# A nanobody against a MarR family regulator

An aspartate on one of the target's helices sits within a cluster of residues from the nanobody's second binding loop. The target is a DNA-binding MarR family transcriptional regulator from Actinomycetes. All structures here are models, and every statement about binding rests on calculation rather than experiment.

Target: MSGNETPEPRWLDDRQQQVWRQWLLAHRELNALISRQLQADGGLSLPDFEVLVALSEAPDRRLRATVLADGMFWERSRLSHQVKRMEARGLVSRIDCEQDRRGAWIGITAEGQAALDKVAPGHVETVRRHLFDRLDEASLEALGRATSAVLDGIDGPEVTYPNTKVS

Starting nanobody: EVQLVESGGGLVQAGESLRLSCAASGSKRLQAWRGWYRQPPGKQREGVAAITRKGYTDYAESVKGRFAISKANAKNTVYLQMNSLRPEDTAVYYCKVLALAVSYWGQGTQVTVSS

A model of the two together, with the target as the first chain:
Amino acid sequence: MSGNETPEPRWLDDRQQQVWRQWLLAHRELNALISRQLQADGGLSLPDFEVLVALSEAPDRRLRATVLADGMFWERSRLSHQVKRMEARGLVSRIDCEQDRRGAWIGITAEGQAALDKVAPGHVETVRRHLFDRLDEASLEALGRATSAVLDGIDGPEVTYPNTKVS
Amino acid sequence: EVQLVESGGGLVQAGESLRLSCAASGSKRLQAWRGWYRQPPGKQREGVAAITRKGYTDYAESVKGRFAISKANAKNTVYLQMNSLRPEDTAVYYCKVLALAVSYWGQGTQVTVSS
Repeated sequence: MSGNETPEPRWLDDRQQQVWRQWLLAHRELNALISRQLQADGGLSLPDFEVLVALSEAPDRRLRATVLADGMFWERSRLSHQVKRMEARGLVSRIDCEQDRRGAWIGITAEGQAALDKVAPGHVETVRRHLFDRLDEASLEALGRATSAVLDGIDGPEVTYPNTKVS
Repeated sequence: EVQLVESGGGLVQAGESLRLSCAASGSKRLQAWRGWYRQPPGKQREGVAAITRKGYTDYAESVKGRFAISKANAKNTVYLQMNSLRPEDTAVYYCKVLALAVSYWGQGTQVTVSS
């Protein structure tokens, strides 16, 4: 075949489609539960919580914006908007250090730490109850192997996608 | 189950170096957030160094220029090279590999720096 034809896609079979759809729905439903818990326990969104966790665990409880965005898997603009909303609520602060002008620093405030401490126990309980308590040891091990296999493919040597058309 | 194993601690004299290692067992590719913490005697745990998936790093000001965090791509292992050690660096050192959930902590590794 000359170069004028697009290869036939490898369609998912019925079993793969079922697993794929279950994965997507389980992810969506679990995130909805987590978001409701964070809101109920402390008025935090899931992105609020994730930023606060990252900063609370950071050296000197602050990170450069570039470092934080990379750790979150976010674009810089998304991080900037999130930080602005959180700063307005007193959860984080921007630190403009004259001695380090390579980027803005973002630090967790005492109020941010208190908000995090308030929601963290319920967060852990929500994840335990709705994910890990549903799994026996064999299922937990299988999930660990499956997720590790997917991550190894993503994190391995450069991945070249054979086709980028919308399917 | 994920288990974190810290190693490389010990007793050293001020000015000497140590290299700490942290390997995650069970899952070989837990790579979103990684960092080192320490707990000095009688004090709370504090973050020391962090490294992201892309290799960006940040450090506590007290260790900047003396400590270097790095990772081995294939081994799910994070290292902390600690140079020019001071008595105030004496602490139990811990690693942590997840930022999205309330923590797994390893047993820690003791670093004692005598003057």

Numbering is sequential along each chain, with no antibody scheme. The aspartate is the target's D70, contacted by binder T52, K54 and Y56 in CDR2. Binder D58 and E61 pair with target R64 and R62, K96 pairs with target E57, and W33 lies against target A54, L63 and G71. Each variant is built on the working design, the best so far, and compared with it.

## D58→A/A99→V/V102→T

Predicted affinity decreases. In CDR2, D58 forms a salt bridge and hydrogen bond with target R64 and contacts L63, V67 and W105, whereas alanine reaches only P59. In CDR3, A99 and V102 give up their target contacts. The binder shifts, loosening its hold on D70. Losing the R64 pairing is a plausible cause, though it is not isolated.

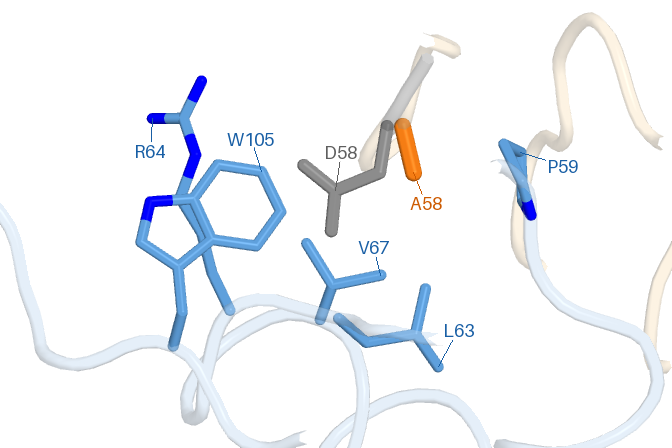
Binder D58→A near target P59, L63, R64 and W105, with the old side chain gray, the new one orange and target residues blue. The close-ups each come from a single predicted structure, whose polar contacts are dashed; only those that persist from model to model count as bonds in the text.

## R34→M/T52→S/K54→H

This variant is more likely to bind, by the model. Serine keeps threonine's hydrogen bond to target D70 but leaves V67. Histidine trades lysine's salt bridge with D70 for a hydrogen bond, and the backbone of binder R53 now bonds to D70 too. Position 34 makes no steady contact either way. The aspartate seems well served by hydrogen bond donors, and all three changes carry forward.

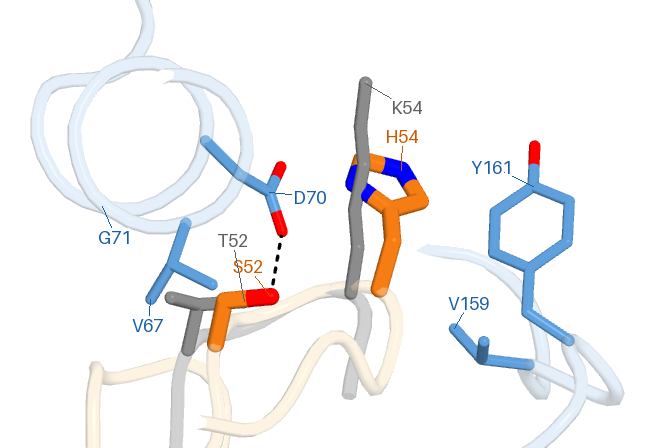
Binder T52→S/K54→H beside target V67, D70 and V159.

## W33→V/R53→V

Predicted affinity falls sharply. In CDR1, tryptophan spans target A54, L63, L68 and G71, while valine reaches only D70 and G71. At 53, valine touches P157 but loses arginine's F73 contact and backbone bond to D70. The binder moves and its Y56 leaves V67 and D70, so the damage may be shared.

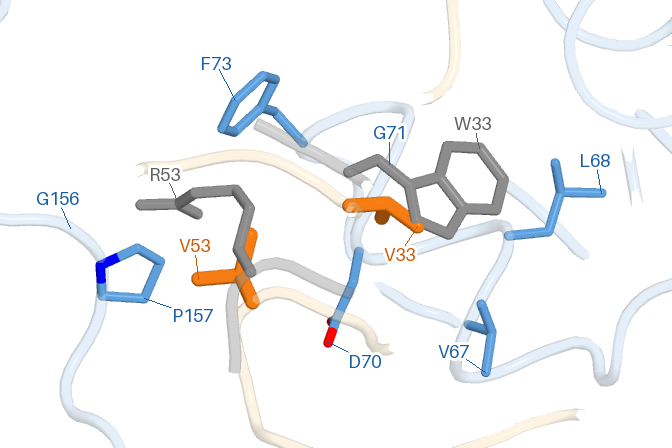
Binder W33→V/R53→V near target L68, D70, G71, F73 and P157.

## G55→S/L98→D

The model finds this variant far less likely to bind and cannot place it reliably. Binder G55 only grazes target D70 and V159, and L98, in CDR3, grazes E57. An aspartate beside that glutamate could be repelled, or the CDR2 turn may be sensitive to replacing glycine.

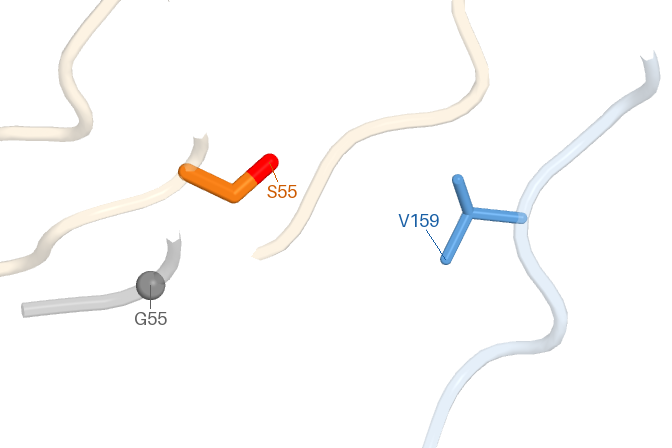
Binder G55→S beside target V159.

## W33→H/L98→N

Predicted affinity drops steeply, with no dependable binding geometry. Both changes put polar groups in place of hydrophobic ones. Histidine probably suits the nonpolar patch around target A54 and L63 poorly, but asparagine could equally be responsible.

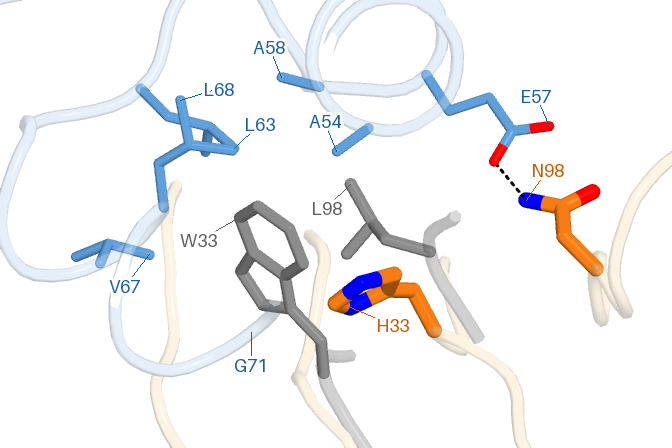
Binder W33→H/L98→N near target A54, E57, L63 and G71.

## L98→V/A99→L

Binding becomes much less likely, by the model, and the orientation is uncertain. In the working design, the backbone of binder A99 hydrogen-bonds to target E57, with L98 alongside. Both replacements are hydrophobic, so shape may matter in this stretch of CDR3.

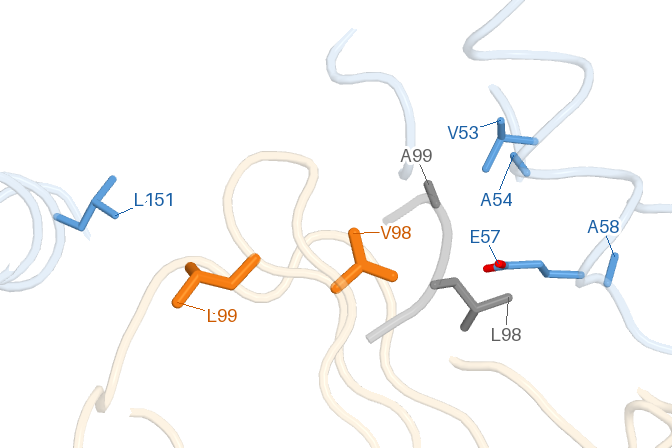
Binder L98→V/A99→L, laid onto the earlier design's pose, near target V53, A54 and E57.

## T57→I/D58→W/Y59→R

There is a large decrease in predicted affinity, and no trustworthy complex emerges. Binder T57 and Y59 touch the target only lightly, but D58 holds R64. Tryptophan removes that charge pairing and adds bulk, which is the likeliest explanation.

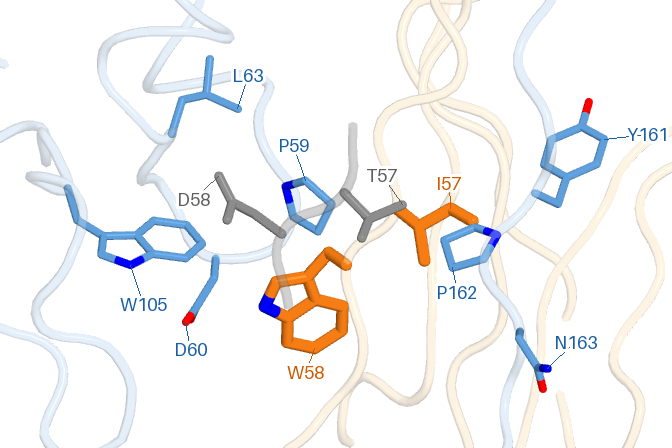
Binder T57→I/D58→W near target P59, D60, L63 and W105.

## W33→I/A99→V

Predicted affinity increases. Isoleucine keeps only target G71 from tryptophan's patch, and V99 loses the backbone bond to E57. The binder, however, repositions, bringing its R29 against L151, A32 against F73 and S52 against V67. The gain probably comes from this new seating, and the variant becomes the working design.

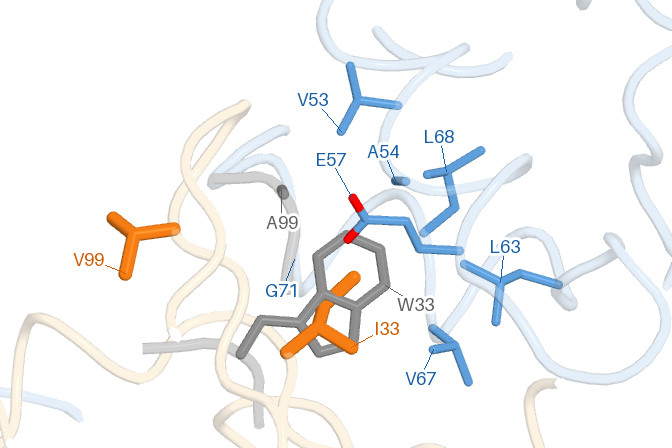
Binder W33→I/A99→V near target A54, E57, L63 and G71.

## H54→K/S103→T

By the model, this pair is far less likely to bind. Restoring lysine keeps the backbone bond to target D70 but loses histidine's side-chain bond and P157 contact. In CDR3, threonine loses serine's hydrogen bond to E57. The binder shifts, and its A32 and L100 leave F73. Weakening the hold on both acidic residues may be what unseats it.

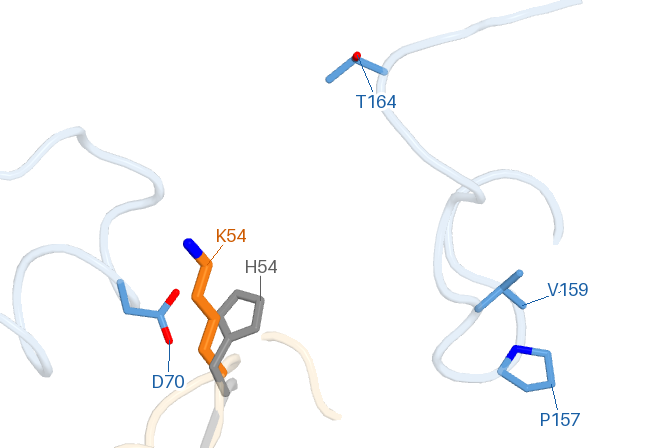
Binder H54→K beside target D70 and P157.

## R29→K/L100→G

Predicted affinity declines. In CDR1, arginine lies along target L151 and I154 and bonds to the D155 backbone, whereas lysine makes only a salt bridge with D155. Glycine in CDR3 gives up leucine's contact with F73, which binder A32 also leaves. New contacts with R64 and V53 apparently do not repay the lost nonpolar packing.

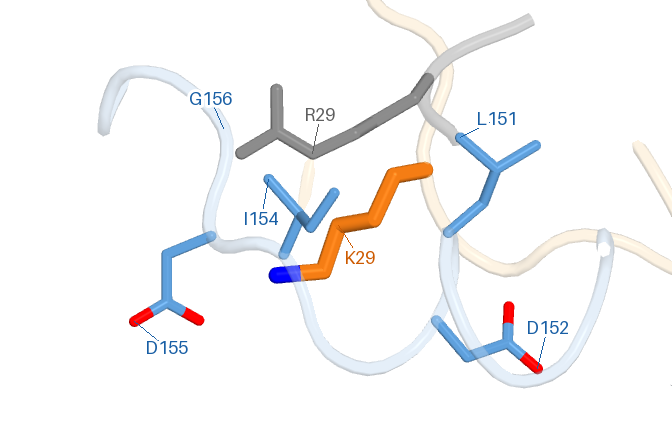
Binder R29→K near target L151, I154 and D155.

## K28→E/I33→L

The model rates this variant as more likely to bind, and both changes are kept. Leucine contacts target G71 as isoleucine does, and glutamate merely brushes L151, where lysine has no steady contact. The benefit may be indirect: binder S27 gains a hydrogen bond to S148 and L100 reaches M72, although R29 leaves L151.

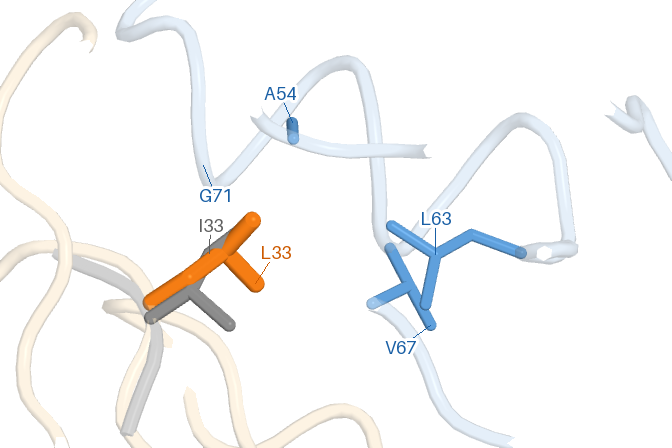
Binder I33→L near target A54, L63, V67 and G71.

## R29→S/L33→S/K96→R

Predicted affinity decreases greatly, and the model settles on no reliable arrangement. The changes affect binder R29's bond to the target I154 backbone, L33's contact with G71 and K96's salt bridge with E57. Serine may be too short for the first two roles, while arginine keeps the charge but alters its geometry.

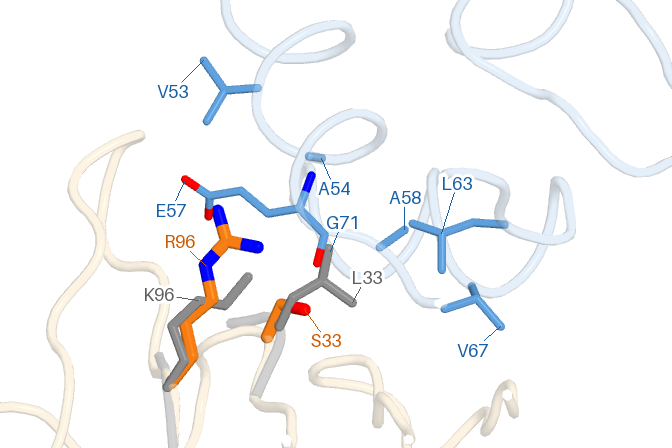
Binder L33→S/K96→R, laid onto the earlier design's pose, near target A54, E57 and G71.

## R29→S/L33→I/L98→I

This combination is much less likely to bind, by the model. Serine loses the I154 bond, I33 still meets G71, and residue 98 slides from target V53 and A54 to A54 and E57. The S27 bond to S148 and the CDR3 contacts with F73 and E50 also go. Isoleucine at 33 served in an earlier working design, so suspicion falls mainly on 29 and 98.

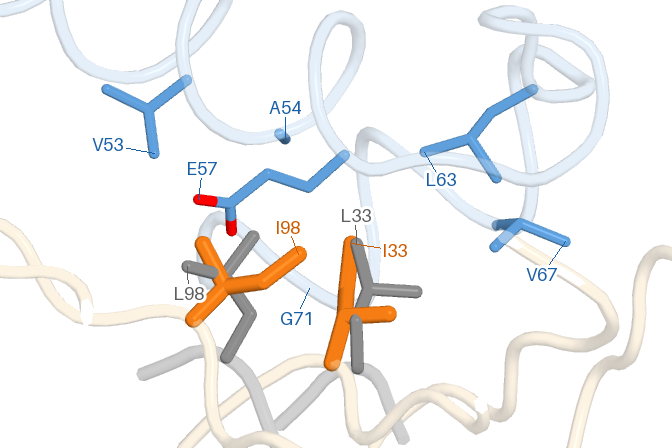
Binder L33→I/L98→I near target V53, A54, E57 and G71.

## G55→D/Y56→F

Predicted affinity is essentially unchanged, and the working design stays. Phenylalanine covers target T66, V67 and D70 as tyrosine does, suggesting the hydroxyl is dispensable. D55 makes no steady contact. Binder R29 and R53 gain salt bridges with D152 and D70, while S27 loses its bond. Since glycine is replaceable here, L98→D looks the likelier cause of the earlier loss with G55→S.

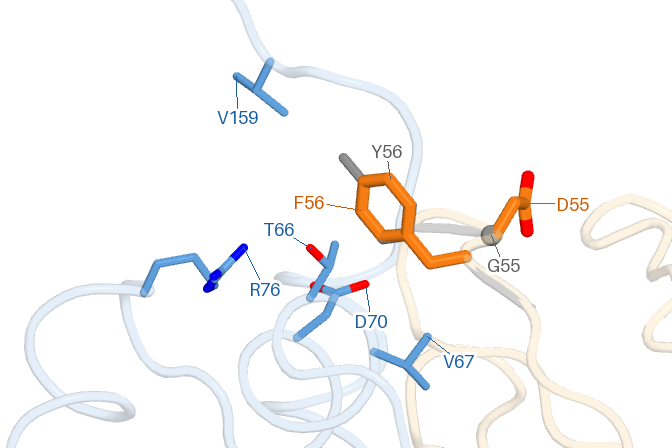
Binder G55→D/Y56→F near target T66, V67 and D70.

## H54→L/L100→K

A steep fall in predicted affinity follows. Leucine at 54 still contacts target D70 and P157 but has no side-chain donor. Lysine at 100 leaves M72 and F73 to bond with S148 and D152, and binder S27 and A101 lose their contacts with S148 and E50. New salt bridges, including one from binder R53 to D70, seem a poor exchange.

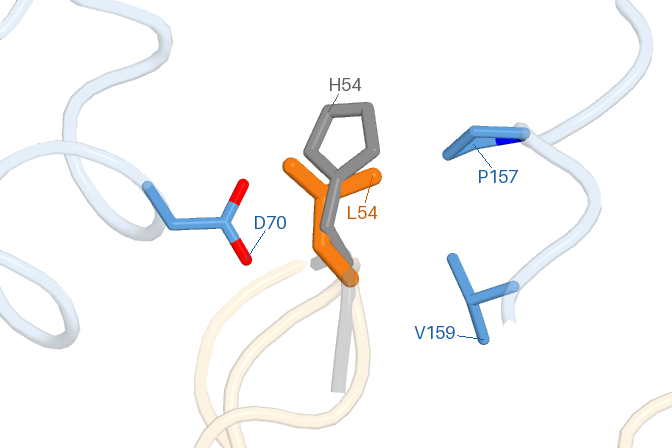
Binder H54→L beside target D70, P157 and V159.

## What this target wants

The best design comes from the K28→E/I33→L variant and differs from the start by K28→E/W33→L/R34→M/T52→S/K54→H/A99→V. Its predicted affinity is far higher, and its interface is modelled with confidence.

Final nanobody: EVQLVESGGGLVQAGESLRLSCAASGSERLQALMGWYRQPPGKQREGVAAISRHGYTDYAESVKGRFAISKANAKNTVYLQMNSLRPEDTAVYYCKVLVLAVSYWGQGTQVTVSS

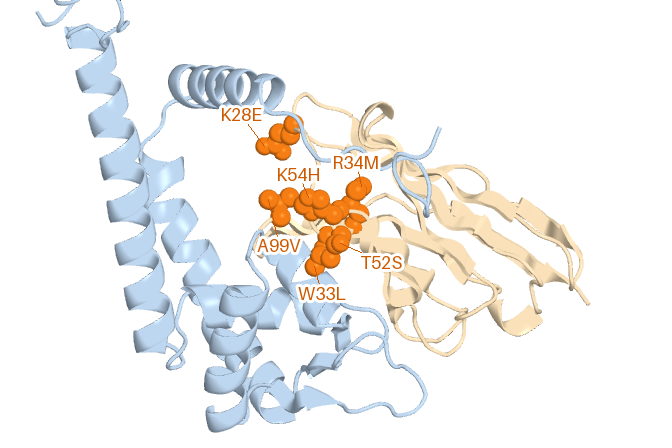
The final complex, with the target pale blue, the binder pale orange and side chains that differ from the start as orange spheres.

Changes always came in groups, so preferences at single positions are inferences. The predictions favor hydrogen bond donors around target D70, supplied by binder S52, H54 and the backbones of 53 and 54, with an aromatic ring at 56. They favor keeping binder D58 and E61 opposite target R64 and R62, and Y37, K96 and S103 around target E57.

For the nonpolar surfaces, they favor leucines: at binder 33 against target G71, at 98 against V53 and A54, and at 100 against M72 and F73. Arginine at 29 appears best suited to reach the backbone near target I154.

By the model, it is best to avoid polar residues at 33, replacements for L98 or D58, and trading hydrophobic contacts near target F73 for extra salt bridges.